# A nanobody against a DUF3223 protein

The starting design is a nanobody set against a helix and nearby loops of a DUF3223 domain-containing protein from Micrococcales. Nothing here has been assayed: every structure and every effect on binding is a model's prediction.

Target: MSITINDESFPSQKAARARAGEILHRHPLMEPITGPDLDFVLALFLQHPRAHQKAGTGLRHFVVGNSLHGPVLNFFVVRTDGTYDDFSIKQCVAAAACNTDTKELR

Starting design: DVQLQESGGGLVQAGGSLRLSCAASGSTSPLRLMGWWRQAPGKEREFVARIFSSGSIALADSVKGRFTISIDSAENTLALQMNRLKPEDTAVYYCFAYEDALYWGQGTQVTVSS

A model of the two together, with the target as the first chain:
């Protein structure tokens, strides 16, 4: 079983989450994610079961932020009206396991 | 700001085909990504397919093997070829695109009768 996000293949959901974690830890908090990492975050976000709801009336960009109750980093959408919300990497990765080309790797 | 206009929706019998188009205008640079969401009556919008400017494609599991997404970069138009349509494909289909923000259109109705 492989999971493909932004044309990168992962042997497990844990591996895909770890890749997202690399991005979380290399971006300054609350600054827009840009460059090649943006494609990965977009690909990940679009898999979220409630991506349209998270985008609201318009999605401007993504940031890395802390949750209110711990040192856990997560991605946040920043909307065009200035509001923001986080989205679950775990849910995105689980959905990506179902939504990508699942041709067997040989 | 990017403006998106969907077209190609309509009524079709189960097993039939439709081709949706989405024209993008107002872009000042190449779009990074385009795709489709859909919303069936009484349900949340759900992901259907997307294509990055790199050519990377993803489709929802429910449409793999039946739908094909493509982009004509010369005309800045997105297409969704929908084959072997089922009644459960009935929905409003929304085109989305990302340039400096994520934009989406007003939607086009697809109705598949049994």
């Amino acid at each position: 079983m492989s999971i493909t996000i932004n044309d990168e293949s992962f042997p497990s959901q844990k591996a895909a989450r770890a890749r997202a974690g690399e991005i979380l830890h290399r971006h300054p908090l609350m600054e827009p994610i840009t460059g090649p990492d943006l494609d990965f975050v977009l690909a990940l976000f679009l898999q979220h079961p409630r991506a349209h709801q998270k985008a609201g009336t318009g999605l401007r960009h993504f940031v890395v932020g802390n949750s209110l109750h711990g040192p856990v980093l997560n991605f946040f959408v920043v909307r065009t009206d200035g509001t923001y919300d986080d989205f679950s990497i775990k849910q995105c990765v689980a959905a990506a396991a179902c939504n990508t080309d699942t041709k067997e790797l040989r | 700001d990017v403006q998106l206009q969907e077209s190609g929706g309509g009524l079709v019998q189960a097993g039939g085909s439709l081709r949706l188009s989405c024209a993008a205008s107002g872009s000042t640079s190449p779009l990074r990504l385009m795709g489709w969401w859909r919303q069936a009556p009484g349900k949340e919008r759900e992901f259907v397919a997307r294509i990055f400017s790199s050519g990377s494609i993803a489709l929802a599991d429910s449409v793999k093997g039946r739908f094909t997404i493509s982009i004509d970069s010369a005309e800045n138009t997105l297409a969704l070829q929908m084959n072997r349509l089922k009644p459960e494909d009935t929905a409003v289909y929304y085109c989305f695109a990302y340039e400096d923000a994520l934009y989406w259109g007003q939607g086009t109705q697809v109705t598949v009768s049994s």

Numbering is sequential along each chain, without an antibody scheme. Residues belong to the nanobody unless marked "target".

Side chains from all three CDRs gather around target Leu42 and Leu46, and Arg32 forms a salt bridge with target Asp39. CDR3 hydrogen-bonds to the backbone of target Leu59 and Arg60, while framework residues Trp37, Arg45 and Trp104 surround target His52. Each round mutates the working design, the best so far, and is compared with it.

## CDR2 and its neighbours

Problem 1. What does Phe52Tyr do in CDR2?

Solution. The design is predicted to bind far worse. Phe52 rests against target Asp39, Leu42 and Ala43, but with tyrosine the model finds no reliable placement for the nanobody. There may be no room for the added hydroxyl.

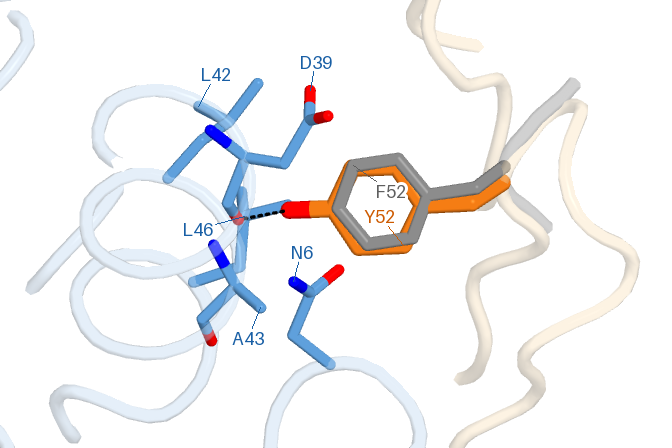
Phe52Tyr beside target Asp39, Leu42 and Ala43, with the old side chain gray, the new one orange and target residues blue. Throughout, dashed lines are the polar contacts of just the one model drawn; some don't hold up in repeat predictions, and the text doesn't count them.

Problem 2. How does Leu31Met fare in CDR1?

Solution. It is predicted to be harmless, with no gain. Neither side chain keeps a steady hold on the target, so Leu31 stays.

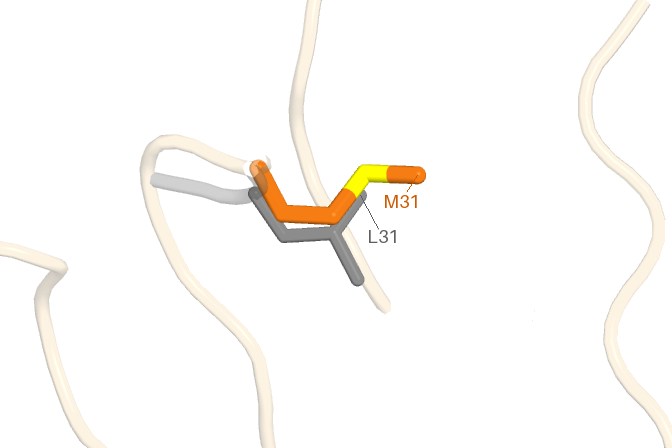
Leu31Met, with no target residue close enough to draw.

Problem 3. What follows from Leu59Ser in CDR2?

Solution. Predicted binding is about the same. Leucine only grazes target Thr100, and serine only grazes target Asn99, so this position seems peripheral. Leu59 stays.

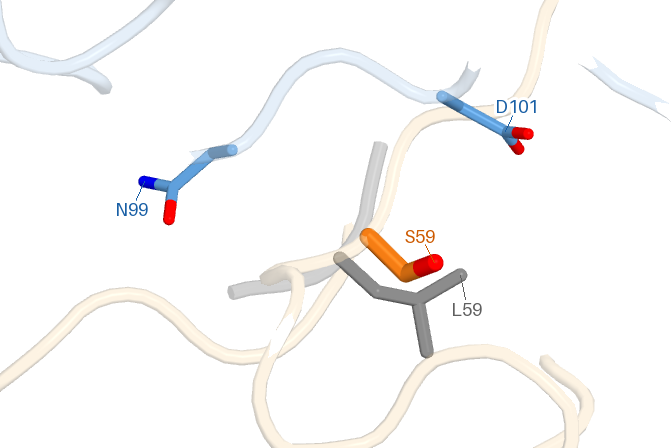
Leu59Ser near target Asn99 and Asp101.

Problem 4. What happens with Arg50Tyr/Leu59Ile?

Solution. The design is more likely to bind, by the model, and becomes the working design. Arg50 simply leans on target Leu46. Tyr50 covers target Ala43 as well, and hydrogen-bonds to that residue's backbone and to target Gln47, which Phe47 now also touches. Ile59 only brushes target Asn99. A ring bearing a hydroxyl seems suited to this partly polar patch, though neither mutation is tested alone.

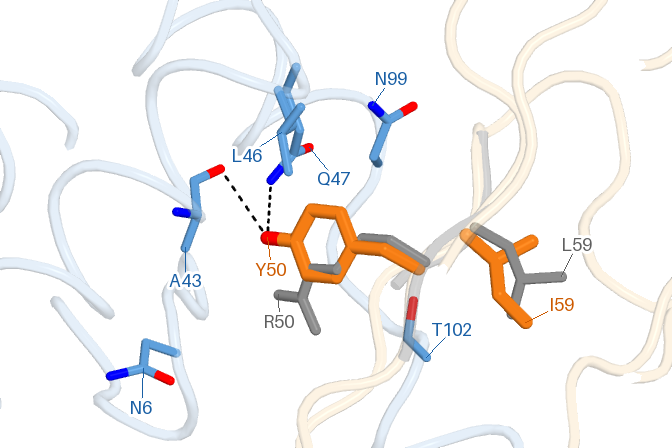
Arg50Tyr/Leu59Ile with target Ala43, Leu46, Gln47 and Asn99.

## Facing target Asp39

Problem 5. What is the effect of Phe52Trp/Ser56Arg?

Solution. The pair is predicted to be very harmful. Arg56 trades serine's hydrogen bond with target Asp7 for one with target Asn6 and a salt bridge to target Asp39. Trp52 loses target Ala43, as does a hydrogen bond from Tyr50, and Leu33 leaves target Leu46. Two larger side chains may disturb the fit more than a salt bridge can repay.

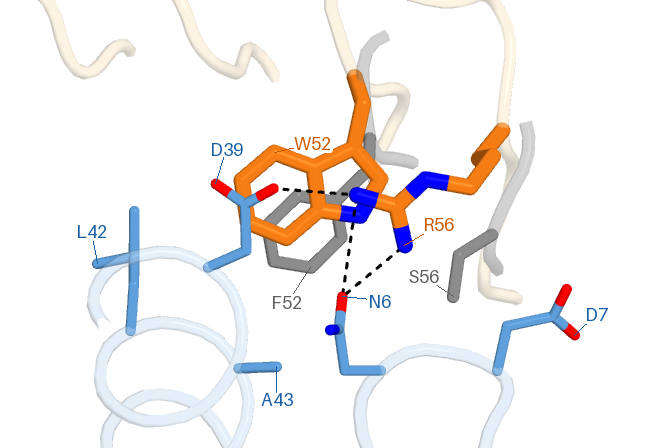
Phe52Trp/Ser56Arg with target Asn6, Asp7, Asp39 and Ala43.

Problem 6. How does Arg32Lys/Phe52His compare?

Solution. By the model, it is much less likely to bind. Lys32 keeps the salt bridge but gives up arginine's packing against target Leu38 and Leu42. His52 hardly reaches the target, and hydrogen bonds from Arg45 and Tyr50 disappear. Preserving the charge is evidently not enough here, although either mutation could be responsible.

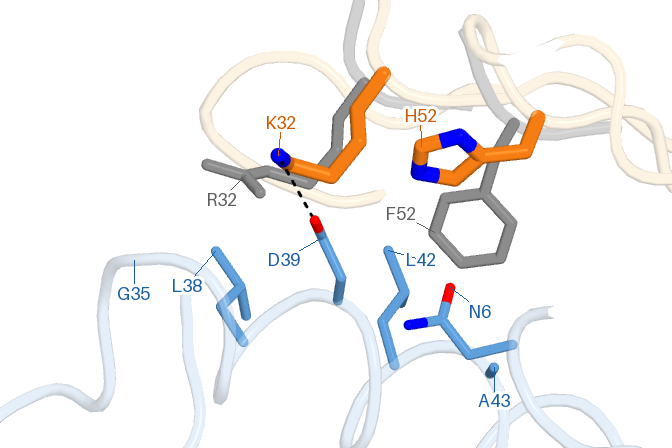
Arg32Lys/Phe52His with target Leu38, Asp39, Leu42 and Ala43.

## In and around the helix site

Problem 7. What does Phe96Ile do in CDR3?

Solution. The design is predicted to bind worse. Phenylalanine meets target Leu46, whereas isoleucine finds no lasting contact. Tyr50's backbone hydrogen bond also shifts from target Ala43 to target Leu46. Isoleucine is hydrophobic too, but probably lacks the ring's reach.

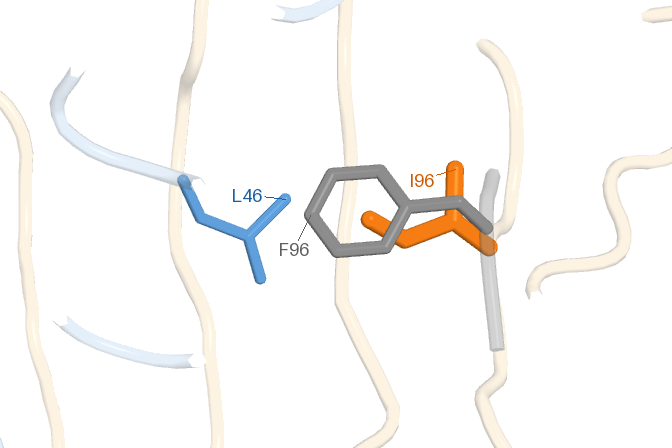
Phe96Ile beside target Leu46.

Problem 8. What comes of Ser54Thr in CDR2?

Solution. The model rates it as neutral. Neither residue engages the target consistently, so the extra methyl group appears to have little to act on. Ser54 stays.

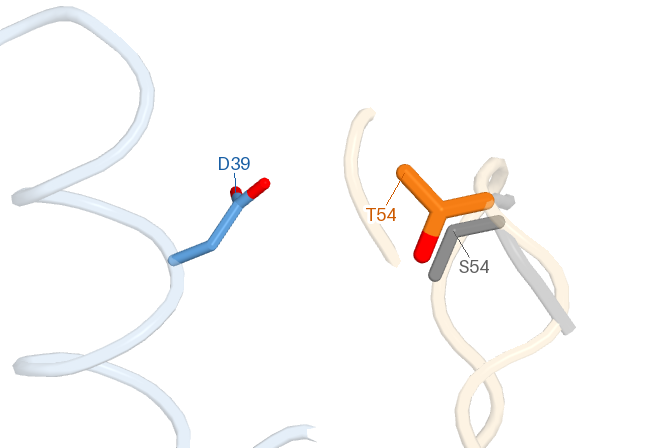
Ser54Thr near target Asp39.

Problem 9. What happens with Tyr50Ile?

Solution. It is predicted to be harmful. Isoleucine keeps target Leu46 but cannot form tyrosine's hydrogen bonds to target Ala43 and Gln47. Phe52 and Phe96 lose packing too. This single mutation supports a role for Tyr50: hydrophobic contact alone seems to serve this patch less well.

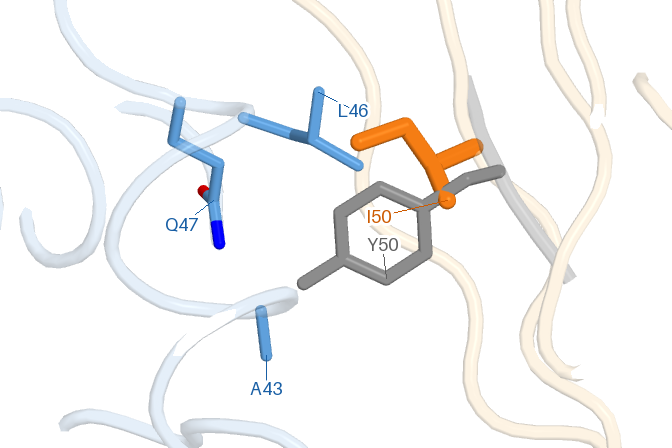
Tyr50Ile with target Ala43, Leu46 and Gln47.

## CDR3 and the flanks of the site

Problem 10. How does Tyr98Phe/Leu102Val fare?

Solution. The design is far less likely to bind, by the model, which cannot settle on a bound arrangement. In the working design, Tyr98 lies against target Leu42 and hydrogen-bonds to the backbone of target Arg60, while Leu102 pairs backbone to backbone with target Leu59. Losing the hydroxyl, shortening the leucine, or both could loosen CDR3.

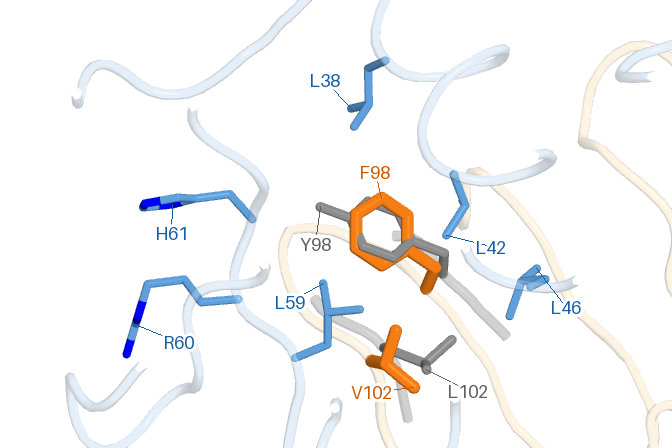
Tyr98Phe/Leu102Val with target Leu42, Leu46, Leu59 and Arg60.

Problem 11. What is the effect of Phe96Val?

Solution. Predicted binding is much worse. Valine loses the contact with target Leu46, and Tyr50 comes away from target Ala43. The drop exceeds isoleucine's, consistent with a smaller side chain leaving a larger gap.

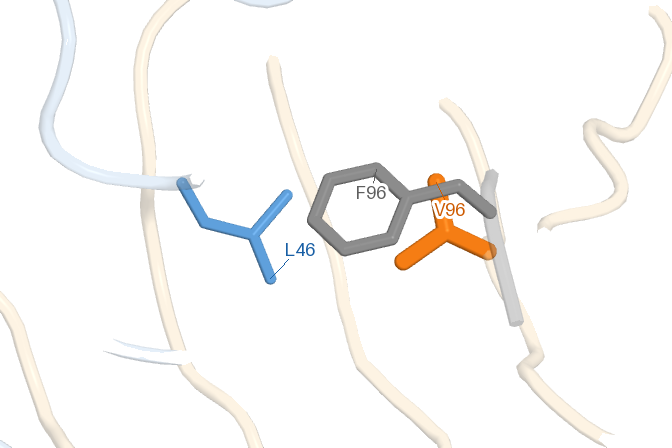
Phe96Val beside target Leu46.

Problem 12. What follows from Ser56Gln/Tyr98Val?

Solution. The pair is predicted to be strongly harmful, and no dependable complex emerges. It replaces the serine bonded to target Asp7 and the tyrosine that links target Leu42 and Arg60. Both replacements of Tyr98 accompany large losses, which suggests it matters, but each comes with a second mutation.

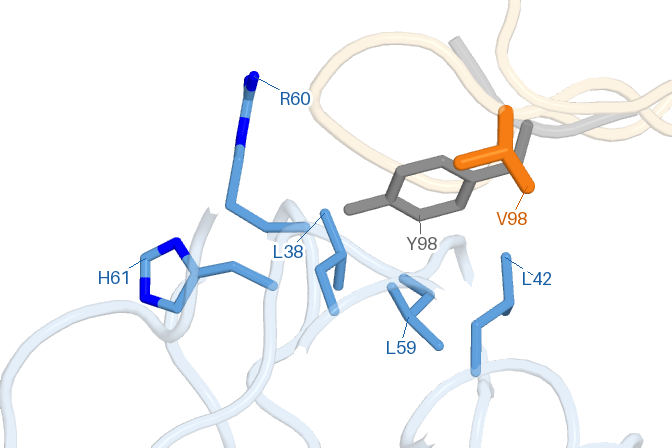
Tyr98Val with target Leu42, Leu59 and Arg60.

Problem 13. What does Leu102Ala do?

Solution. The design is predicted to bind far worse, with no convincing docked position. Leu102's hydrogen bond to target Leu59 uses backbone atoms that alanine also has, so that bond alone does not explain the loss. The leucine side chain may fill space near target Leu46 and Leu59 and steady the loop.

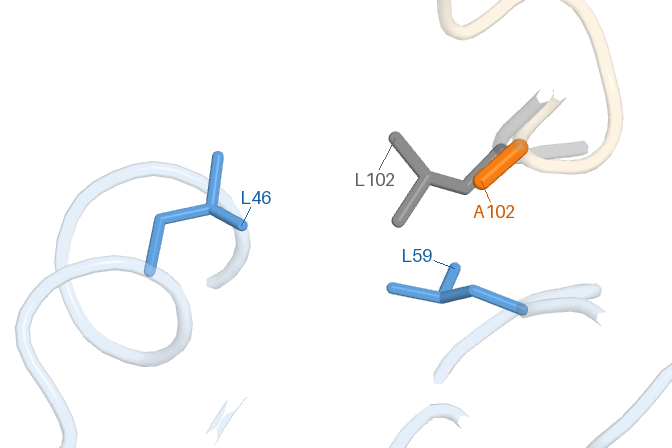
Leu102Ala with target Leu46 and Leu59.

## Around target Leu42 and Leu46

Problem 14. How does Leu33Val compare in CDR1?

Solution. It is predicted to be helpful and joins the working design. Leucine touches target Leu42 and Leu46. Valine keeps only the latter, which Leu102 now reaches too. The shorter side chain may let its neighbours settle closer.

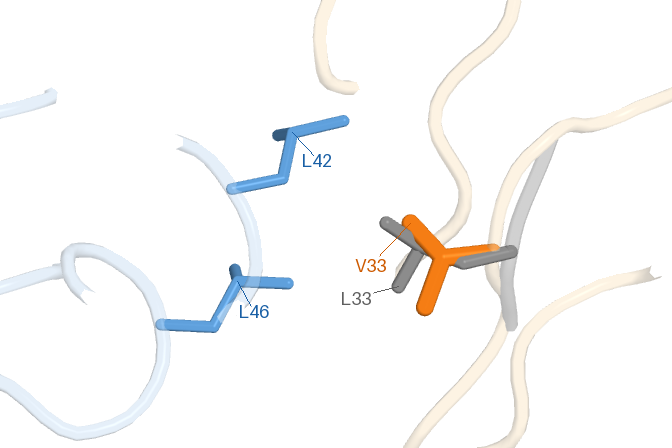
Leu33Val with target Leu42 and Leu46.

Problem 15. What comes of Phe52Leu?

Solution. The design is about as likely to bind, by the model, so Phe52 stays. Leucine exchanges target Asp39, Leu42 and Ala43 for target Asn6, while Ser56 gains contact with target Asp7. The ring therefore seems dispensable. Taken with rounds 1, 5 and 6, this suggests a preference for nonpolar side chains no larger than phenylalanine.

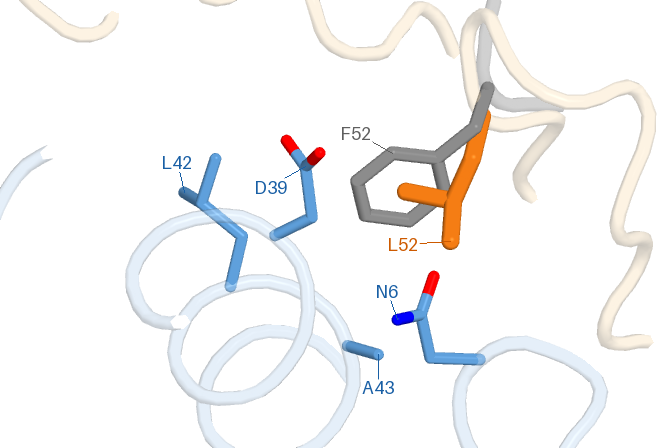
Phe52Leu with target Asn6, Asp39, Leu42 and Ala43.

Problem 16. What happens with Phe96Tyr?

Solution. The design is predicted to bind better, and the mutation is kept. Both rings lie against target Leu46, so tyrosine preserves what isoleucine and valine lose. No new contact explains the hydroxyl's benefit.

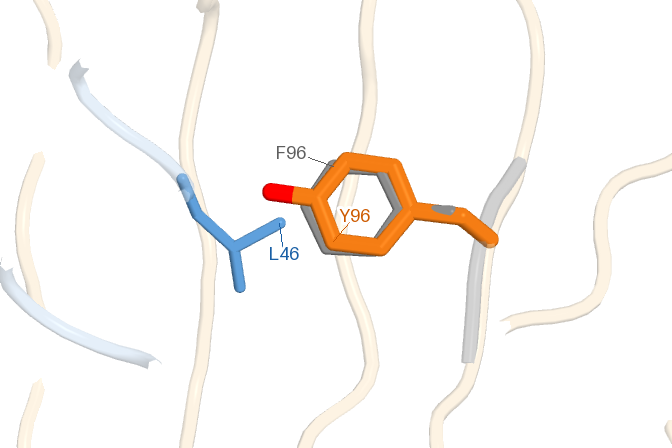
Phe96Tyr beside target Leu46.

## The whole interface

The best design carries Leu33Val/Arg50Tyr/Leu59Ile/Phe96Tyr. It is predicted to bind far better than the starting design, and the model is confident in its interface.

Final design: DVQLQESGGGLVQAGGSLRLSCAASGSTSPLRVMGWWRQAPGKEREFVAYIFSSGSIAIADSVKGRFTISIDSAENTLALQMNRLKPEDTAVYYCYAYEDALYWGQGTQVTVSS

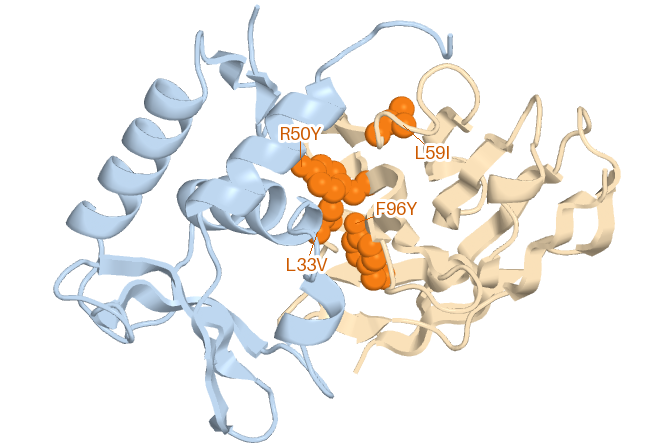
The final complex, with the target pale blue, the nanobody pale orange and the mutated side chains as orange spheres.

The predictions favor enclosing target Leu46 with well-fitted side chains: a compact valine at 33, an aromatic ring at 96, preferably tyrosine, and leucine at 102. At 50 they favor tyrosine, which both packs and hydrogen-bonds to target Ala43 and Gln47. Position 52 accepts phenylalanine or leucine.

They also support keeping Arg32 against target Asp39, Ser56 against target Asp7 and Tyr98 against the backbone of target Arg60, though these are changed only in pairs. The framework contacts around target His52 persist but go untested, and positions 31, 54 and 59 appear tolerant.

The predictions argue against extra bulk or polarity at 52, isoleucine at 50, branched aliphatic residues at 96 and shortening Leu102.